Client: What is the target?

Consultant: It is a bacterial DUF302 domain-containing protein, possibly just one domain of it, and the binder is a nanobody.

Client: These are the sequences I have.

Target: MLAGLFHWYSPYDVAQTARQLEDALKVQGFTIFTHFDHSRAAQEVGYQMLPTVVLVFGNPKGGTPLMLAAPTLAIDLPSKILIRQDKNLTVEVFFNTMAYLKERHHLINMDKEVIDFDQKVREIIRSSLRPHHRCV

Starting nanobody: QVQLVESGGGLVQPGGSLRLSCVDSRSITNIFRMNWYRQAPGKERELVAALWGGGKTIYADSVKGRFTISRDNAKNTVYLQMRDLKPEDTAVYYCNLLLYDDPGNDPWGQGTQVTVSS

The two are predicted to dock like this:
């Protein structure tokens, strides 16, 4: 129910989900800038956290025009995908949409670019998380 | 809109059995996972059993070996077979589906009461 987040279930564990999404994003021309492994970081300071990873990705060709039009947008870029497991073994994927960031930073115009970006990422995630049924 | 209907609850003595049913009247086909939850008075809702489309199951430790989740695809019905019931199993039991295509709009049933009392 969080505003600005697209949401999926993954049939794979967090590590496999992250690798599949990273590979699919690279195939589609995105750069993977970094991972944040929050559960490993938590363990290093003495806490237990269920698997939690953030992928940080983007494309400067698409992101730069947005930041030129709304400079404060730079605080929220590059784009991020959260992959986490809950206590019921459900693996979830969340995407922080550009449409939400556009509203936050009062980006006037560029509606098509924002819609196209979010739909492209949505389709990459959706297709990466669906089991392949035809090889059976 | 609630599209799941649970039935099969009731009053039963310790050691008894019940089979809960959950009917999917809209014949939903993009099911990621089928779940049974329960909520006892004053407690948080907890997952009791889950069944993935590929047949994998999990159970809460408190019900392992006593409860079995299954589905009849021809009847669009999810079952929870409960055996060797104990007073601590007393709760409202809810059916829930997680869907591939519309997370966050996952359907819930209205619940069915199970009371285990001597």
């Amino acid at each position: 129910m969080l505003a600005g987040l697209f949401h999926w279930y993954s049939p794979y564990d967090v590590a496999q989900t992250a690798r599949q999404l990273e590979d699919a994003l690279k195939v589609q021309g995105f750069t993977i800038f970094t991972h944040f492994d929050h559960s490993r970081a938590a363990q290093e300071v003495g806490y237990q956290m269920l698997p939690t990873v953030v992928l940080v990705f983007g494309n400067p060709k698409g992101g730069t025009p947005l930041m030129l039009a709304a400079p404060t947008l730079a605080i929220d870029l590059p784009s991020k995908i959260l992959i986490r497991q809950d206590k019921n073994l459900t693996v979830e994927v969340f995407f922080n949409t550009m449409a939400y960031l556009k509203e936050r930073h009062h980006l006037i115009n560029m509606d098509k670019e924002v819609i196209d970006f979010d739909q492209k990422v949505r389709e990459i995630i959706r297709s990466s998380l669906r089991p392949h049924h035809r090889c059976v | 809109q609630v599209q799941l209907v649970e039935s099969g609850g009731g009053l039963v003595q310790p050691g008894g059995s019940l089979r809960l049913s959950c009917v999917d009247s809209r014949s939903i086909t993009n099911i990621f996972r089928m779940n049974w939850y329960r909520q006892a008075p004053g407690k948080e809702r907890e997952l009791v059993a889950a069944l993935w489309g590929g047949g994998k199951t999990i159970y809460a430790d408190s019900v392992k070996g006593r409860f079995t989740i299954s589905r009849d695809n021809a009847k669009n019905t999810v079952y929870l077979q409960m055996r060797d019931l104990k007073p601590e199993d007393t709760a409202v039991y809810y059916c829930n589906l997680l869907l591939y295509d519309d997370p966050g709009n996952d359907p819930w049933g209205q619940g069915t009461q199970v009371t285990v009392s001597s």

Where does the nanobody sit?

Consultant: It is modelled against target strand residues His7 to Ser10, Leu89 and Thr90, and nearby loops. The binder's Phe32 lies across the target's Tyr9, Ser10 and Pro11, while its Arg33 hydrogen-bonds to Thr90 and the Asn88 backbone. Its CDR3 loop gathers around Tyr9 and reaches Arg130 and Pro131. Numbering is sequential along each chain, with no antibody scheme. Every structure and verdict here comes from computation, not from measured binding.

Client: The first step mutates the binder's CDR3 with L99A. What happens?

Consultant: It is predicted to be neutral. Leu99 only grazes the target's Tyr9, and alanine makes no steady contact, so this side chain seems to contribute little. Other contacts shift both ways, and the starting design remains the running best.

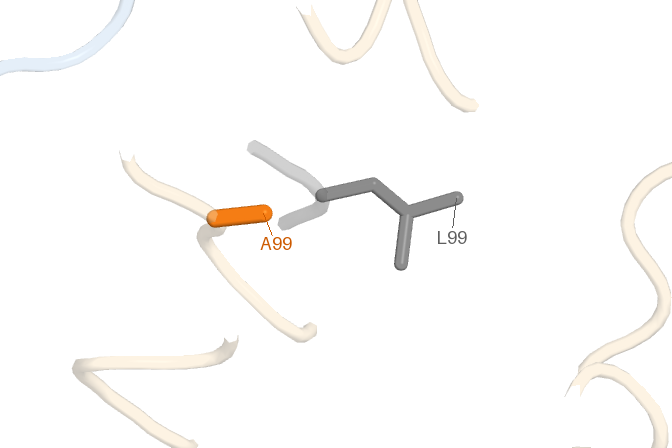
L99A, with no target residue near enough to draw; in the close-ups, old side chains are gray, new ones orange and target residues blue. Throughout, dashed lines are the polar contacts of just the one model drawn; some don't hold up in repeat predictions, and the text doesn't count them.

Client: What about F32M and R33Y in CDR1, I58D in CDR2 and L98S in CDR3?

Consultant: The set is predicted to be strongly deleterious. No reliable binding pose emerges. It alters Phe32 and Arg33 along with Ile58 and Leu98, which pack against the target's Leu89 and Tyr9 respectively, so no single mutation can be blamed.

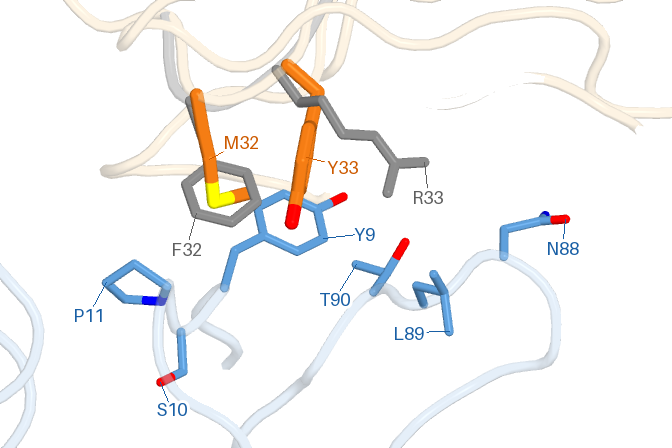
F32M and R33Y overlaid on the earlier pose, with target Tyr9 to Pro11 and Asn88 to Thr90.

Client: And M34R, G53S, G54M and Y100Q?

Consultant: Together they are predicted to be beneficial, and they enter the running best. In CDR2, two glycines without steady contacts give way to Ser53, which brushes the target's Cys135, and Met54, which packs against Pro131, His133 and Cys135. The binder's Trp52 also meets Leu89. Gln100 gives up the tyrosine's packing on Arg130 and Pro131 for a light touch on Tyr9, and position 34 has no steady contact either way. Methionine's flexible, nonpolar chain plausibly suits that target loop, though its effect is not isolated.

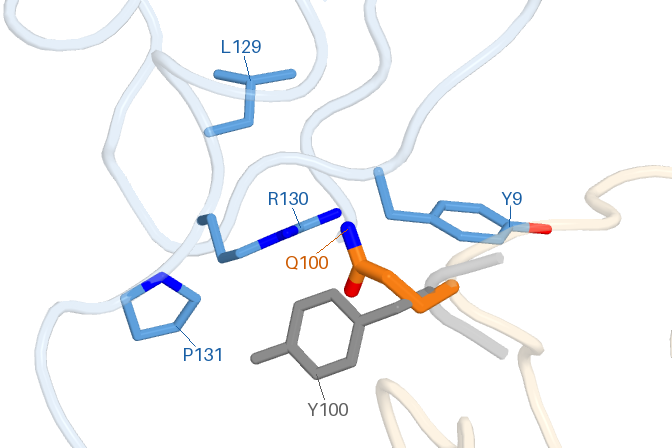
Y100Q with target Tyr9, Leu129, Arg130 and Pro131.

Client: How does G104D in CDR3 fare?

Consultant: The change is predicted to be neutral and is not kept. Glycine barely reaches the target's Met1 and His7, whereas aspartate packs against the first and hydrogen-bonds to the second. Extra contacts do not always bring a predicted gain.

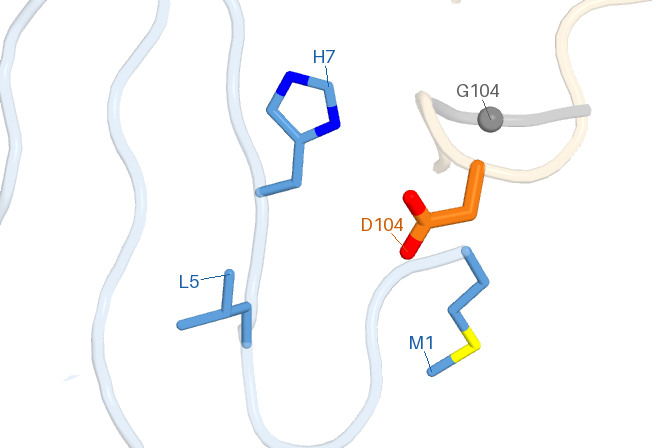
G104D with target Met1, Leu5 and His7.

Client: What does I58E do in CDR2?

Consultant: This mutation is predicted to be beneficial and joins the running best. Glutamate packs against the target's Leu89 as isoleucine does, presumably through its carbon stem. Elsewhere, the binder's Tyr37 meets Asn88 and its Gly104 backbone hydrogen-bonds to Tyr9, while its Asp101 loses a salt bridge to Arg126. The gain may be indirect, since the local contact does not explain it.

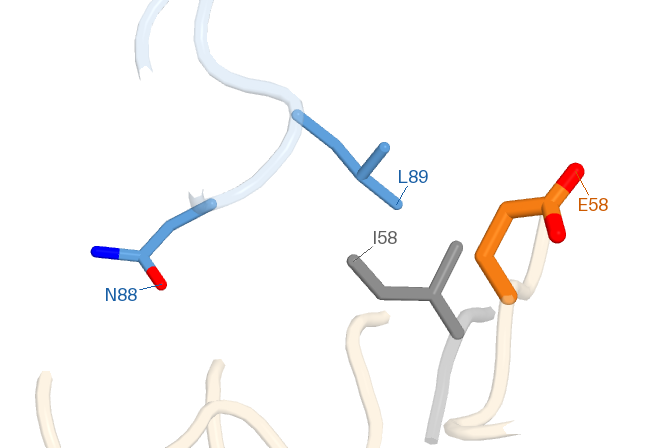
I58E with target Asn88 and Leu89.

Client: Suppose CDR3 takes L98N and G104L.

Consultant: That pair is predicted to be strongly deleterious, so it is dropped. Asn98 still packs against the target's Tyr9 and even adds a hydrogen bond. However, Leu104 lacks glycine's backbone bond to Tyr9 and only skims Met1, and the binder's Asp106 stops packing on Tyr9. A more polar position 98 or a less flexible position 104 could be responsible.

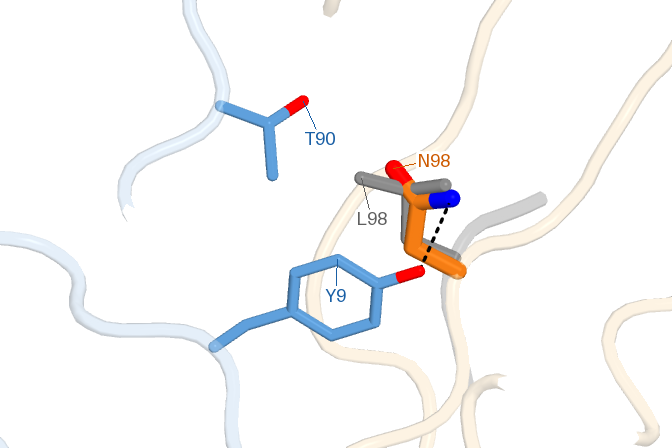
L98N with target Tyr9 and Thr90.

Client: Next come M54G, L98G, G104D and D106N.

Consultant: The combination is predicted to be strongly deleterious. It has no dependable pose. The glycines remove Met54's packing on the target's Pro131, His133 and Cys135 and Leu98's on Tyr9, while two more Tyr9 partners change. Lost nonpolar surface is a reasonable suspect, but unproven.

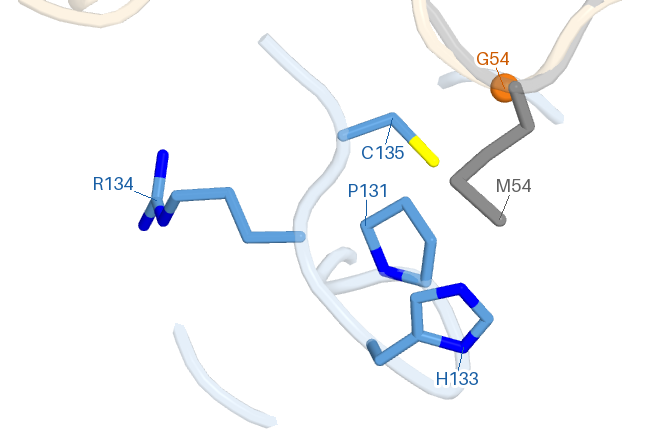
M54G overlaid on the earlier pose, with target Pro131, His133, Arg134 and Cys135.

Client: What about F32W with R33L in CDR1?

Consultant: These are predicted to be strongly deleterious. The placement becomes uncertain. Tryptophan may be too bulky for phenylalanine's spot on the target's Tyr9 to Pro11, and leucine's side chain cannot make arginine's hydrogen bonds to Asn88 and Thr90.

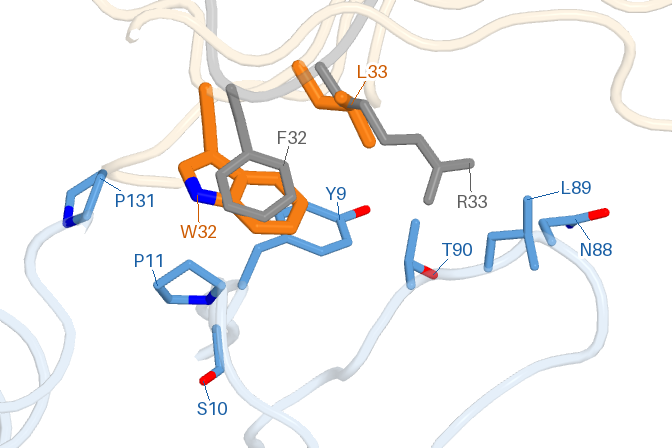
F32W and R33L with target Tyr9 to Pro11, Asn88 to Thr90 and Pro131.

Client: And S53N in CDR2 with L98V in CDR3?

Consultant: They are predicted to be strongly deleterious as a pair. No trustworthy pose remains to inspect. Asparagine enlarges a residue that just touches the target's Cys135, and valine shortens one resting on Tyr9. Either could spoil the fit.

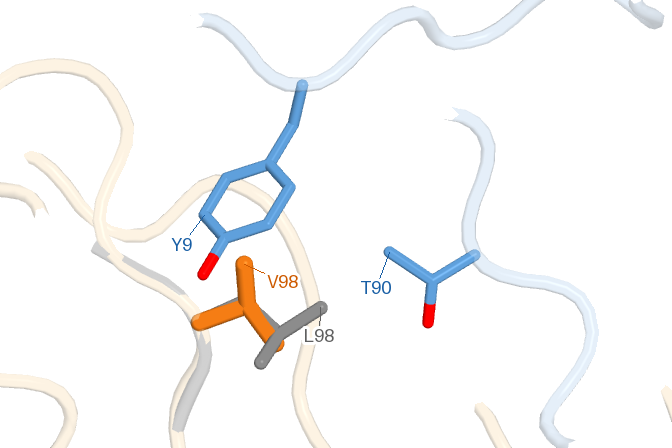
L98V overlaid on the earlier pose, with target Tyr9 and Thr90.

Client: What does F32L do alone?

Consultant: By itself it is predicted to be strongly deleterious. Leucine keeps contact with the target's Tyr9 but loses Ser10 and Pro11. The binder's Trp52 trades Leu89 for Pro11, and its Gly104 loses the bond to Tyr9. This suggests that the patch needs phenylalanine's broad, flat ring.

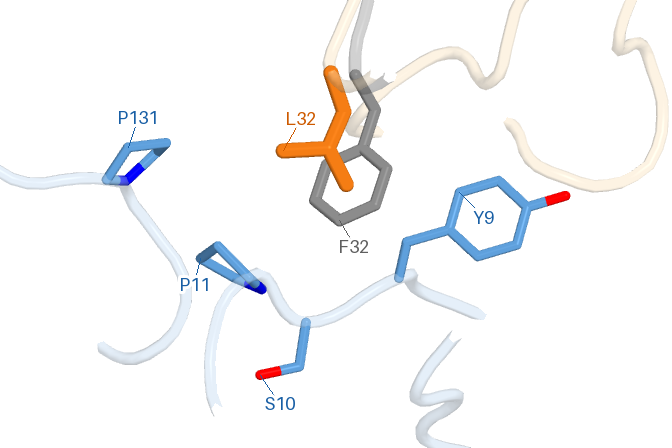
F32L with target Tyr9, Ser10, Pro11 and Pro131.

Client: How about K56R in CDR2?

Consultant: Here the swap is predicted to be neutral. Neither positively charged side chain holds a steady contact with the target, and the running best keeps lysine.

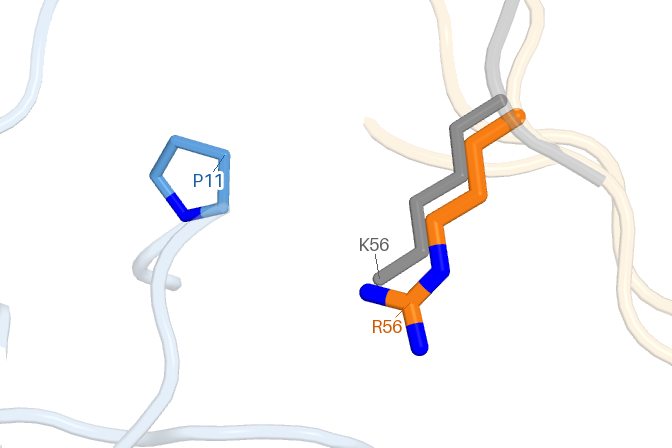
K56R with target Pro11.

Client: Then R33K in CDR1 with P103Y in CDR3?

Consultant: The two are predicted to be deleterious and are left out. Lysine preserves the hydrogen bonds to the target's Asn88 and Thr90. Tyr103 keeps proline's contact with His7 but exchanges Tyr9 for Phe94. The binder's Leu98 and Gln100 gain packing, yet Gly104 and Asp106 lose contacts with Tyr9, and Glu44 loses its salt bridge to the target's Lys87. Proline may help shape CDR3, though lysine could share the blame.

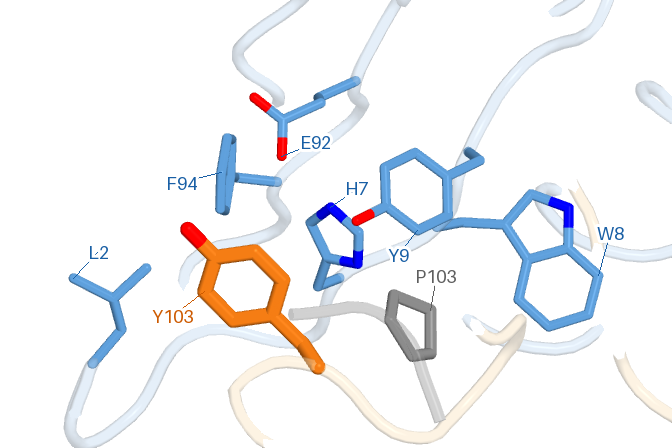
P103Y with target His7, Trp8, Tyr9 and Phe94.

Client: What if L99A is combined with D106Y in CDR3?

Consultant: The result is predicted to be strongly deleterious. Ala99 still grazes the target's Tyr9, but Tyr106 loses both aspartate's hydrogen bond and its packing there. The binder's Gly104 also lets go of Tyr9, and its Met54 of His133. Since L99A is neutral in the starting design, the bulky tyrosine is the likelier cause.

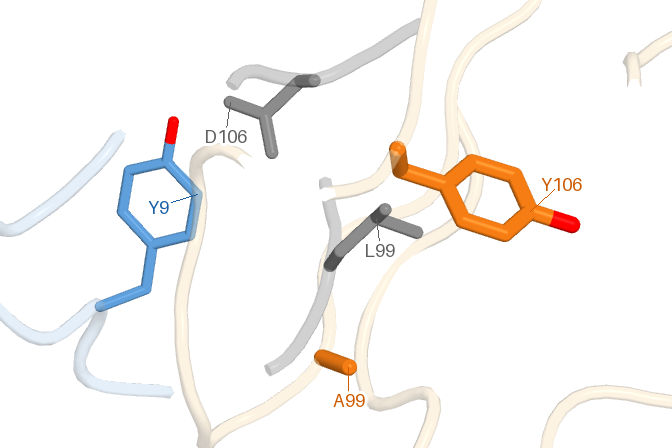
D106Y and L99A with target Tyr9.

Client: And F32M on its own?

Consultant: It is predicted to be strongly deleterious. Methionine reaches the same target residues as phenylalanine, Tyr9, Ser10 and Pro11, but the binder's Met54 loses His133 and its Gly104 loses the Tyr9 bond. As with leucine, a nonpolar chain seems unable to position the binder as the rigid ring does.

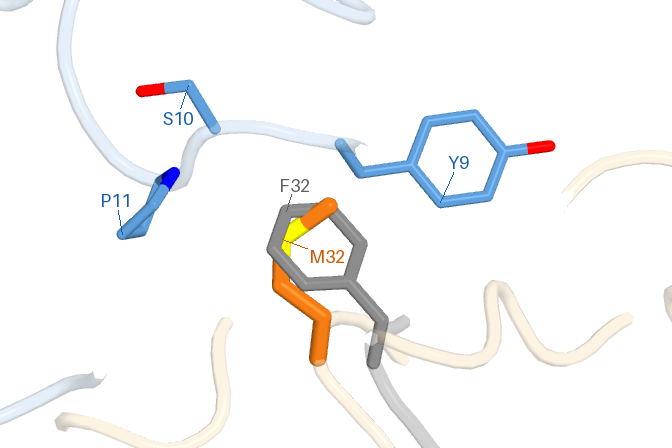
F32M with target Tyr9, Ser10 and Pro11.

Client: What follows from N30Y, F32I, S53F and P103S?

Consultant: All four together are predicted to be strongly deleterious. The complex cannot be modelled with confidence. The binder's Asn30 has no steady contact to lose, but the others remove the Phe32 ring, add bulk beside the target's Cys135 and replace the proline against His7 and Tyr9. Losing the ring might suffice.

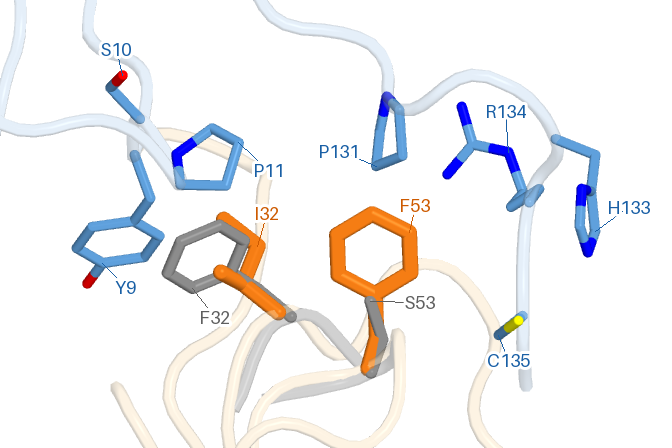
F32I and S53F overlaid on the earlier pose, with target Tyr9 to Pro11, Pro131 and His133 to Cys135.

Client: How does D106E in CDR3 compare?

Consultant: It is predicted to be neutral, leaving the running best unchanged. Glutamate retains both the hydrogen bond and the packing with the target's Tyr9, so an extra carbon appears tolerable when the polar tip survives.

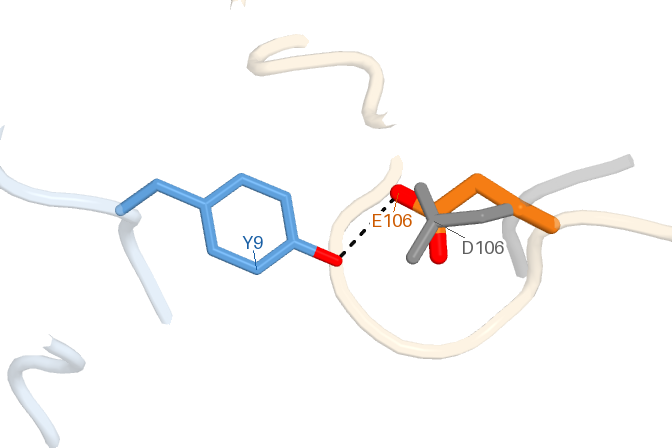
D106E with target Tyr9.

Client: And D102S with D106N, both in CDR3?

Consultant: This pair is predicted to be beneficial and is carried forward. Position 102 has no steady contact before or after. Asn106 keeps the hydrogen bond to the target's Tyr9 but not the packing, while the binder's Gln100 now packs against Trp8 and Tyr9. Removing two negative charges may help the loop settle, though neither mutation is tested alone.

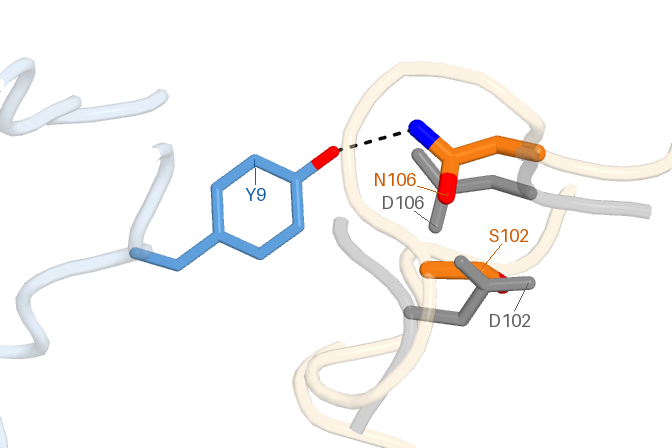
D106N and D102S with target Tyr9.

Client: What about F32L in CDR1 with S53T in CDR2?

Consultant: The step is predicted to be strongly deleterious and is discarded. It yields no convincing pose. Phe32's ring is gone from the target's Tyr9 to Pro11, and Ser53, now packed against Cys135, gains a methyl group. F32L alone does badly, so threonine's part is unclear.

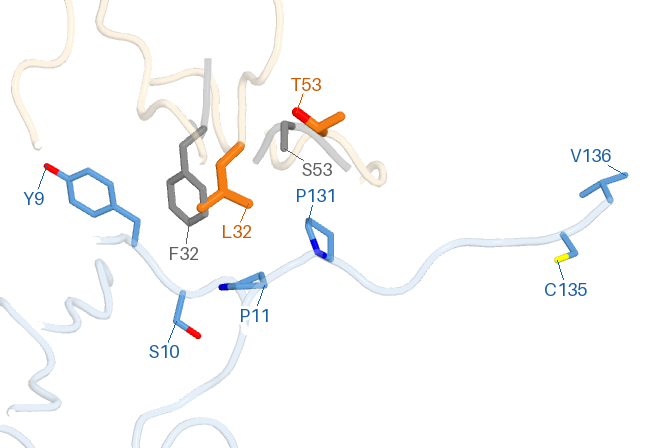
F32L and S53T with target Tyr9 to Pro11, Pro131, Cys135 and Val136.

Client: Which design is best overall?

Consultant: The one carrying M34R, G53S, G54M, I58E, Y100Q, D102S and D106N. Together these are predicted to be strongly beneficial relative to the start, and the interface is modelled with confidence.

Final nanobody: QVQLVESGGGLVQPGGSLRLSCVDSRSITNIFRRNWYRQAPGKERELVAALWSMGKTEYADSVKGRFTISRDNAKNTVYLQMRDLKPEDTAVYYCNLLLQDSPGNNPWGQGTQVTVSS

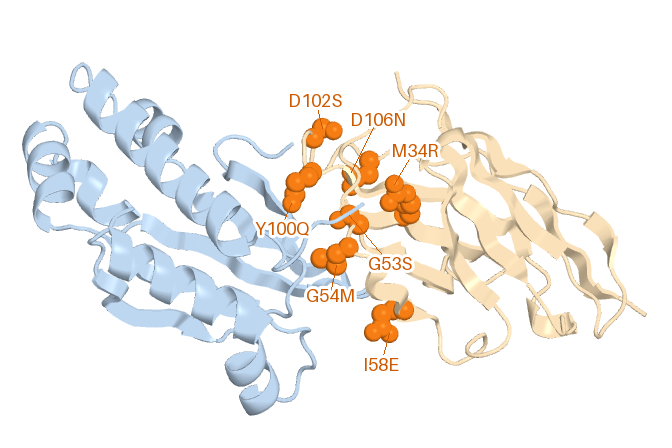
The final complex, with the target pale blue, the binder pale orange and side chains differing from the start as orange spheres.

Client: So what does this target want from a binder?

Consultant: The predictions favor surrounding the target's Tyr9. The clearest preference is phenylalanine at binder position 32, spanning Tyr9 to Pro11. Leu98 and Pro103 add nonpolar packing, while Gln100, the Gly104 backbone and a modest polar side chain at 106 supply hydrogen bonds.

Along the target's Lys87 to Thr90, the favored design has a long hydrogen-bond donor, Arg33, a salt bridge from Glu44, and packing from Tyr37, Leu47, Trp52 and Glu58. Near the target's C-terminus, it has a small Ser53 against Cys135 and a nonpolar Met54 against Pro131 and Cys135.

The predictions argue against replacing Phe32, even with another hydrophobic residue. They also caution against swapping Arg33 or Leu98 and against adding bulk at 103 or 106, although that evidence comes only from combined mutations.